Nanobody substitutions at a site on Campylobacter phosphoglycolate phosphatase

Charged side chains, leucines and polar backbone groups lie side by side at this site on Campylobacter phosphoglycolate phosphatase, where helices, strands and loops meet. Covering such a mixed surface is a chemical trade: burying nonpolar atoms pays, but each polar group that loses its water needs a new partner. All structures and binding outcomes described here are computed, not measured.

Target sequence: MTKTILFDLDGTLIDSTFAIIEGFREAFLKFSLKYPGDELVKKQIGHPLDLIFKNLGVTKDIDELINVYKKRYGEIYLDTTTLLPNAKNAIIQANKFADLGVVTTKTSKYSKLILDKHEVLSYFGTVVGRDDVINPKPSPEPVRKALKNLGKSTENAFMIGDTKMDLISAKNAGIIAIGLSCGYGAIESLKANTKYIFDNSLDAVEFIKTFNS

Starting nanobody sequence: EVQLVESGGGLVQPGGSLRLSCAASGFTFSKHDMSWVRQAPGKGLEWVATIRPPSGRTYYVDSVKGRFTISRDNAKKSLYLQMNSLRAEDTAVYYCARHELASVGRRSVDGLDHRGQGTLVTVSS

Residues are numbered sequentially along each chain, without an antibody numbering scheme. Each design makes one substitution in a binding loop (CDR) of the working design, meaning the best nanobody so far, and is compared with it.

Binder Pro53 in CDR2 only grazes target Ser122. Is the Pro53 to Ala variant predicted to be a poorer binder than the working design? Yes, a poorer binder, and it cannot be placed reliably on the target. So light a contact hardly explains the loss, which suggests that the proline ring helps shape the loop. Proline stays.

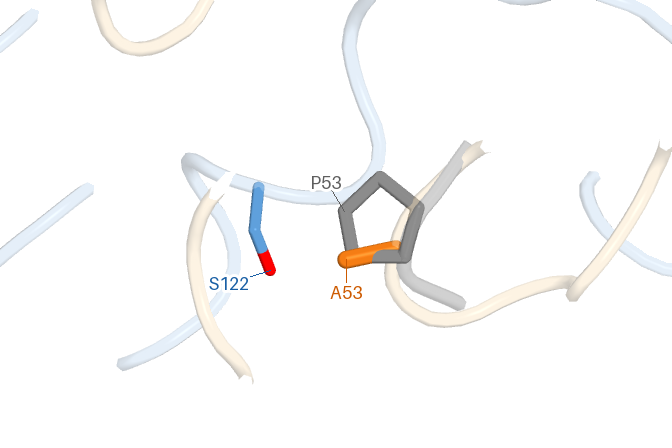
Pro53 to Ala beside target Ser122, with the old side chain gray, the new one orange and the target blue. Throughout, dashed lines are the polar contacts of just the one model drawn; only those that persist from model to model count as bonds in the text.

In CDR3, binder Val104 brushes target Asn149. Might the Val104 to Asn variant be expected to bind more poorly? Yes, much poorer binding is expected, and valine is kept. No dependable binding arrangement emerges. A small polar amide may be a poor replacement for valine's nonpolar surface.

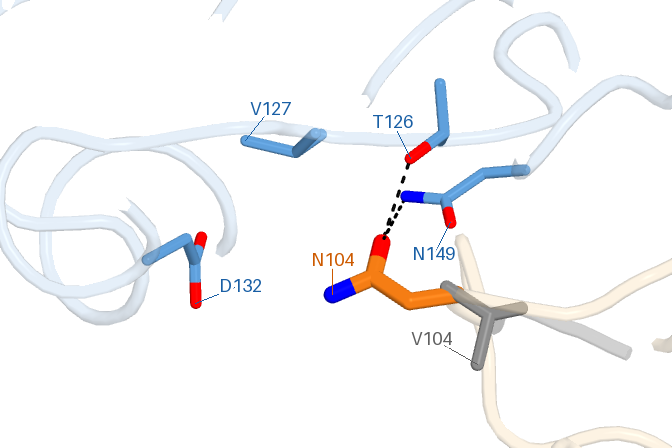
Val104 to Asn, with target Thr126, Val127, Asp132 and Asn149.

Could Val104 to Tyr, at the same light contact with target Asn149, cost the binder some of its predicted grip? No, the modelled grip stays about as before, so the working design keeps valine. The tyrosine lies against target Asp99, Phe124, Gly125 and Leu150 and hydrogen-bonds to the target's Leu100 backbone. Binder Arg52 gains a hydrogen bond to target Asn95, and binder Arg106 a backbone bond to target Asn149. The ring may supply nonpolar surface that asparagine lacks, but the added contacts bring no clear gain.

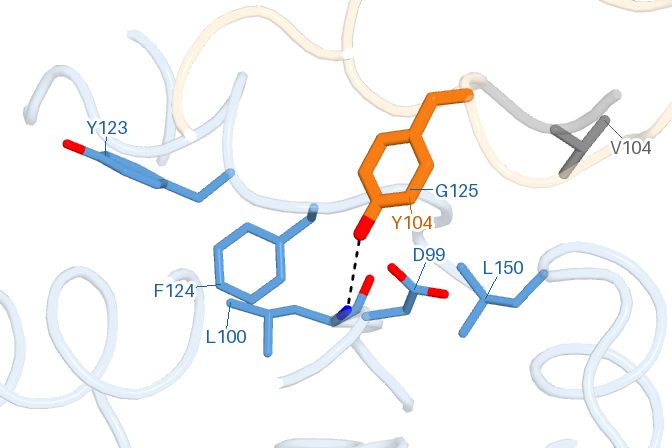
Val104 to Tyr near target Asp99, Leu100, Phe124, Gly125 and Leu150, with the old binder laid onto the new pose.

Binder Lys31 in CDR1 forms a salt bridge with Asp116 on a target helix. Does Lys31 to His strengthen or weaken the modelled complex? It weakens it, and the predicted placement becomes uncertain. Histidine is shorter and mostly uncharged, so it probably cannot maintain the ion pair. Lysine remains.

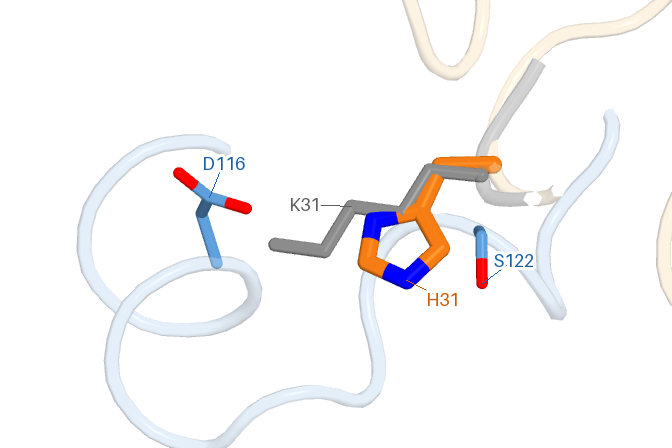
Lys31 to His, with target Asp116 and Ser122.

Binder Ser55 in CDR2 makes slight contact with target Asn95. True or false: Ser55 to Gln would boost predicted affinity. False; computed affinity goes down, and serine stays. The variant has no well-defined position on the target, so the cause is unclear, though a longer side chain may fit this loop poorly.

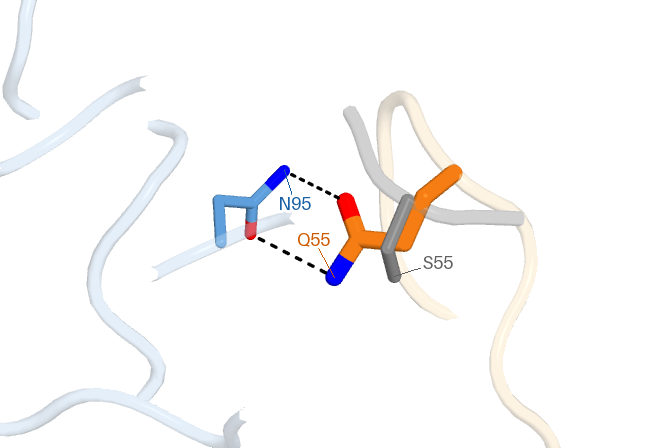
Ser55 to Gln beside target Asn95.

Binder Ala102 in CDR3 rests against target Leu121. Is the Ala102 to Leu variant a poorer binder in the prediction? Yes, a far poorer one, for which no trustworthy complex is modelled. Although leucine against leucine sounds favorable, the space that holds a methyl group is probably too tight for a branched chain. Alanine is retained.

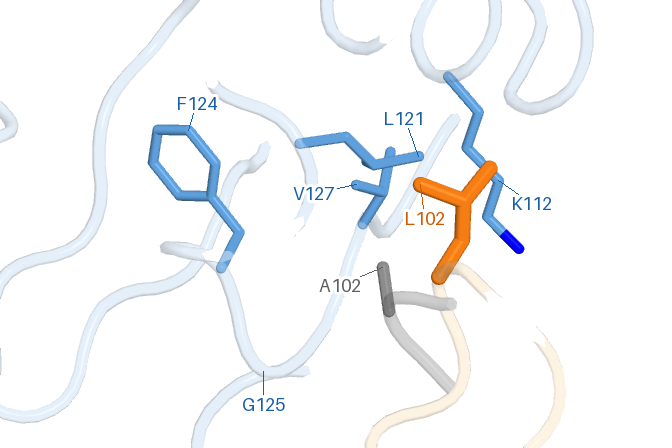
Ala102 to Leu near target Lys112, Leu121, Phe124 and Val127, with the variant laid onto the earlier design's pose.

Binder Arg106 in CDR3 leans on target Leu150. Might the Arg106 to Leu variant be expected to bind more poorly? No; it is predicted to bind better and becomes the working design. The new leucine sits against target Gly125, its backbone hydrogen-bonds with that of target Asn149, and binder Ala102 now reaches target Val127. A compact nonpolar side chain probably settles here without the cost of partly burying a charge.

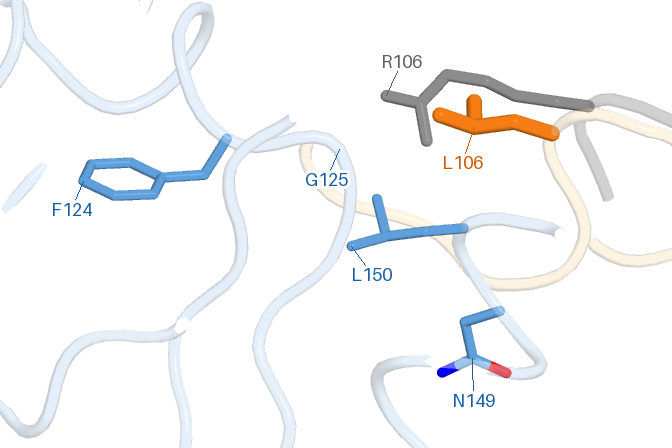
Arg106 to Leu, with target Phe124, Gly125, Asn149 and Leu150.

Could Lys31 to Tyr, which replaces the binder's salt-bridge partner for target Asp116, cost some predicted grip? Yes, the modelled grip loosens greatly, and the binder's placement is unreliable. Neither tyrosine nor histidine offers lysine's flexible reach and steady positive charge, which points to the salt bridge as the important feature. Lysine stays.

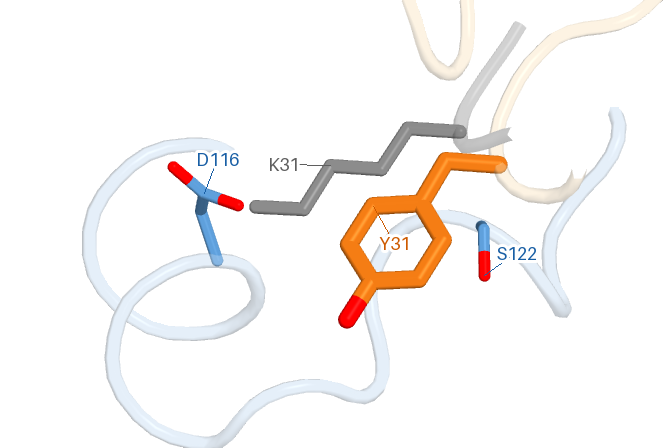
Lys31 to Tyr, with target Asp116 and Ser122.

Binder Arg57 in CDR2 touches target Thr2, hydrogen-bonds to the backbones of target Asn95 and Ala98, and forms a salt bridge with target Asp99. Does Arg57 to His strengthen or weaken the predicted complex? It weakens it severely, leaving no credible modelled arrangement. Histidine likely lacks the length, charge and spread of hydrogen-bond donors to serve all these partners. Arginine is kept.

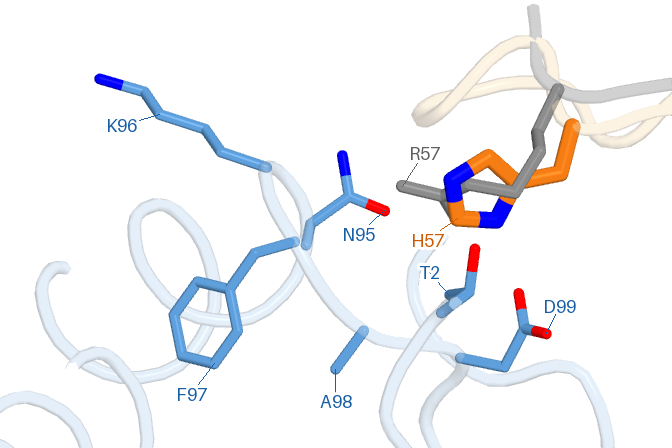
Arg57 to His, with target Thr2, Asn95, Ala98 and Asp99.

Binder Arg107 in CDR3 lies close to target Lys152, which is also positive. True or false: Arg107 to His would boost predicted affinity. True, computed affinity goes up, and His107 joins Leu106 in the working design. The histidine only skims target Gly151, so the gain probably owes more to relief of charge repulsion than to new contact.

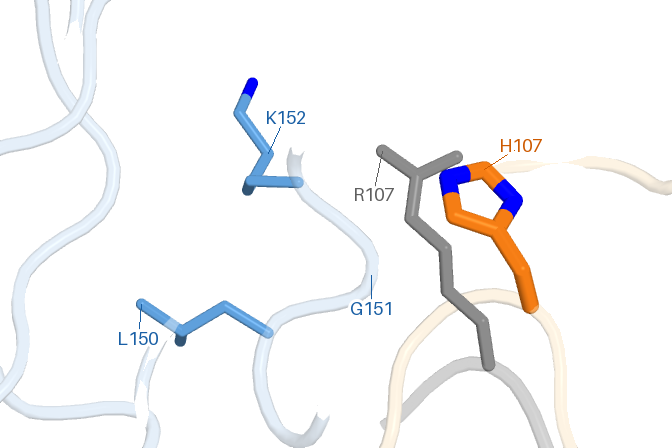
Arg107 to His, with target Leu150, Gly151 and Lys152.

Ser55 to His alters the binder's faint contact with target Asn95. Is this variant predicted to be a poorer binder than the working design? Yes, a poorer binder, so serine remains. The histidine finds no steady partner, and neighboring binder Pro54 loses its packing against target Ser122. Together with the glutamine result, this suggests that larger side chains unsettle this part of CDR2.

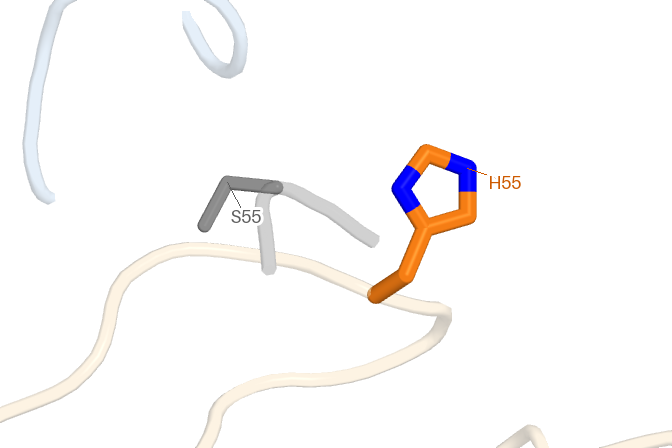
Ser55 to His, with the old binder laid onto the new pose and no target residue near enough to draw.

Pro53 to His puts an aromatic ring where the binder's proline grazes target Ser122. Might this variant be expected to bind more poorly? Yes, poorer binding is expected, and proline stays. Histidine keeps the glancing contact. Binder Arg52 gains a salt bridge with target Asp99 but loses its hydrogen bond to the target's Ser122 backbone, while binder Arg57 gains packing against target Ala98. The loop seems to rearrange unfavorably without proline.

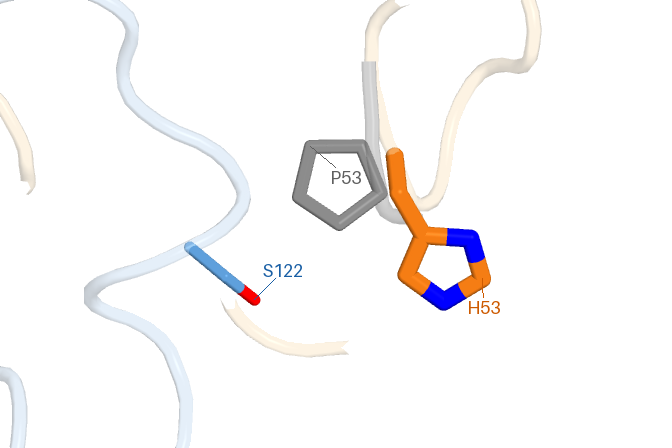
Pro53 to His beside target Ser122.

Could Pro53 to Leu, a nonpolar replacement at that same contact with target Ser122, cost the binder some modelled grip? Yes, the predicted grip loosens sharply, and no reliable complex emerges. Small, aromatic and branched replacements all fall short, so proline, which is retained, probably matters for its restraint of the backbone.

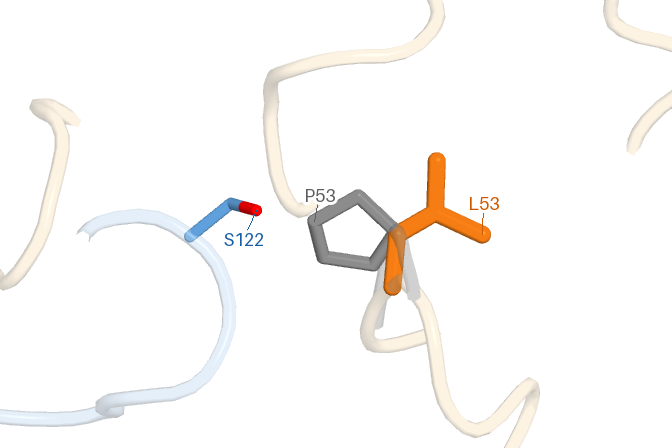
Pro53 to Leu beside target Ser122.

The backbone of binder Ser103 in CDR3 hydrogen-bonds with that of target Gly125. Does Ser103 to Gly strengthen or weaken the modelled complex? It is predicted to strengthen it, and Gly103 enters the working design. Its backbone now bonds to target Thr126, and binder Glu100 gains a salt bridge with target Lys112. Glycine's wider range of backbone angles may let the loop sit more closely along the target strand.

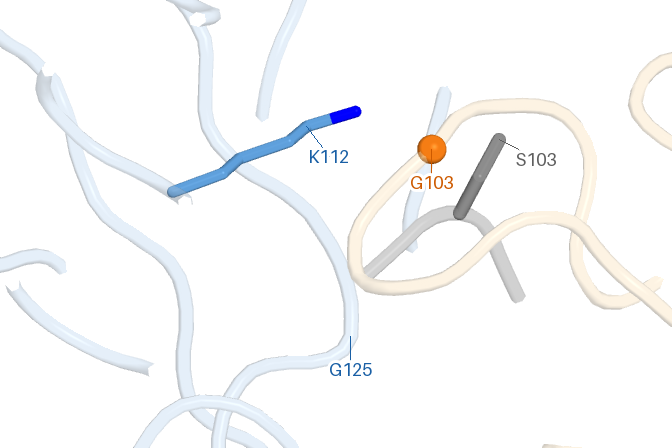
Ser103 to Gly, with target Lys112 and Gly125.

Binder Ala102 now nestles against target Leu121, Thr126 and Val127, while its backbone hydrogen-bonds to target Lys112 and the Val127 backbone. True or false: Ala102 to Ser would boost predicted affinity. False; computed affinity drops steeply, and alanine stays. Serine keeps those contacts and adds hydrogen bonds to the backbones of target Leu121 and Phe124, so the contacts do not explain the result. Stripping water from the hydroxyl may cost more than the new bonds repay.

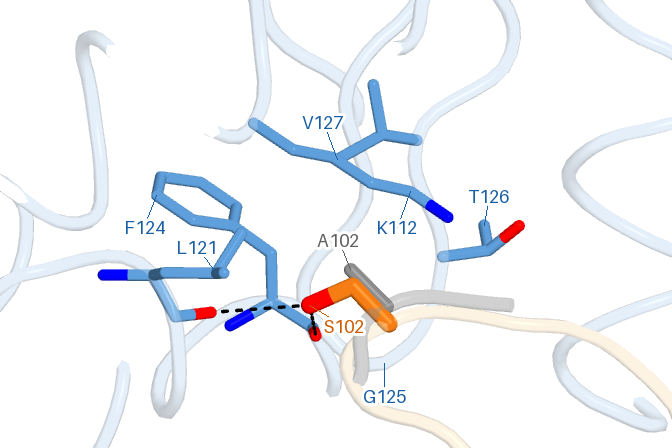
Ala102 to Ser, with target Lys112, Leu121, Phe124, Thr126 and Val127.

Gly103 to Asp adds an acidic side chain where the binder's backbone bonds to target Thr126. Is this variant predicted to be a poorer binder? Yes, a far poorer one, so glycine is kept. The backbone bond shifts back to target Gly125, and target Lys112 loses its links to binder Glu100 and Ala102. As with serine, a side chain here seems to prevent the loop's closer fit, and the charge may add a penalty.

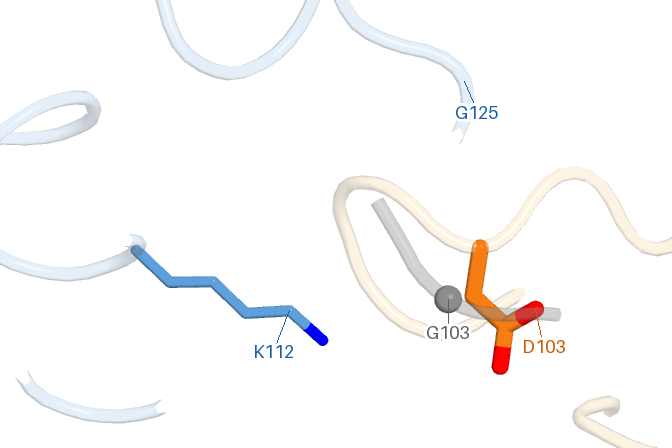
Gly103 to Asp, with target Lys112 and Gly125.

Binder Gly105 in CDR3 just reaches target Asn149. Might the Gly105 to Tyr variant be expected to bind more poorly? Yes, much poorer binding is expected, and glycine remains. The ring lies against target Lys148 and Asn149, but the salt bridge from binder Glu100 to target Lys112 disappears, and binder Val104 and His107 lose their packing against target Asn149 and Gly151, respectively. The added bulk probably displaces the loop.

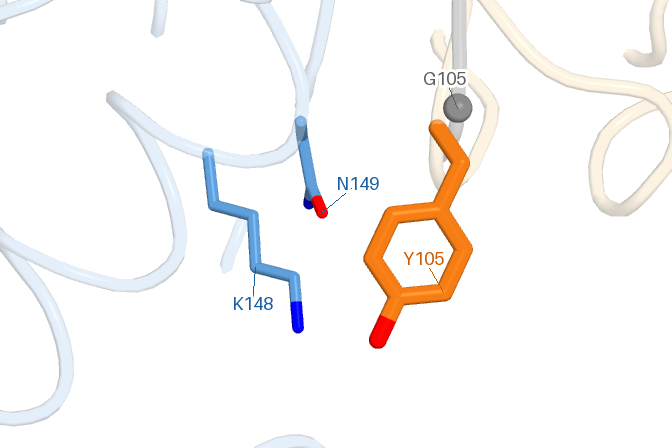
Gly105 to Tyr, with target Lys148 and Asn149.

Ala102 to Gly removes the methyl group from the binder residue lying against target Leu121, Thr126 and Val127. Does this strengthen or weaken the predicted complex? It weakens it, so alanine stays. Only the backbone bond with target Val127 survives at this position; the packing and the bond to target Lys112 are gone. The methyl group appears to fill a small nonpolar space that glycine leaves empty.

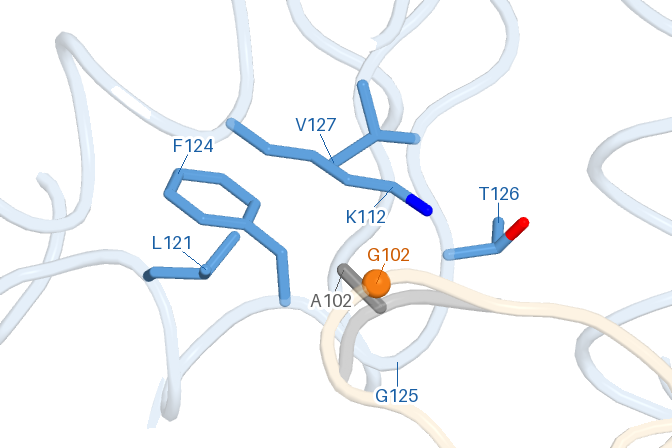
Ala102 to Gly, with target Lys112, Leu121, Thr126 and Val127.

The best design of the series combines Arg106 to Leu, Arg107 to His and Ser103 to Gly. It is predicted to bind far better than the starting nanobody, and its interface is modelled with confidence.

Final sequence: EVQLVESGGGLVQPGGSLRLSCAASGFTFSKHDMSWVRQAPGKGLEWVATIRPPSGRTYYVDSVKGRFTISRDNAKKSLYLQMNSLRAEDTAVYYCARHELAGVGLHSVDGLDHRGQGTLVTVSS

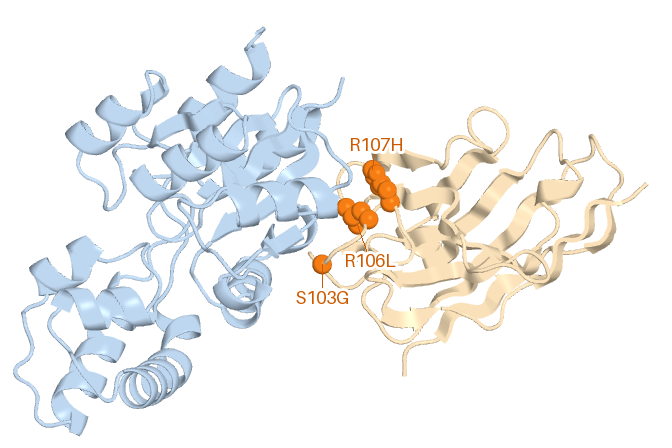
The whole final complex, with the target pale blue, the binder pale orange and the side chains that differ from the start as orange spheres.

Against this target, the predictions favor long, positive side chains facing the aspartates: binder Lys31 for target Asp116, and binder Arg57 for target Asp99 and the nearby backbone. In CDR2 they favor proline at 53 and a small serine at 55. These may support binder Arg52 and Pro54 against target Ser122 and Tyr123, while binder Tyr59 hydrogen-bonds to target Asp99, though Arg52, Pro54 and Tyr59 are not themselves varied.

In CDR3, the predictions favor a loop that brings its backbone close to the target. That means alanine at 102 against target Leu121, Thr126 and Val127, with glycines at 103 and 105, an arrangement in which binder Glu100 pairs with target Lys112. Binder position 104 accepts valine or tyrosine, 106 does better with leucine than arginine, and 107 does better with a mostly neutral histidine near target Lys152.

The predictions disfavor removing the salt-bridging charges at binder 31 and 57, replacing Pro53, adding bulk at 55, 102, 103 or 105, deleting the methyl group at 102, placing small polar side chains at 102 or 104, and setting a positive charge beside target Lys152. Extra contacts alone do not ensure better predicted binding at this site.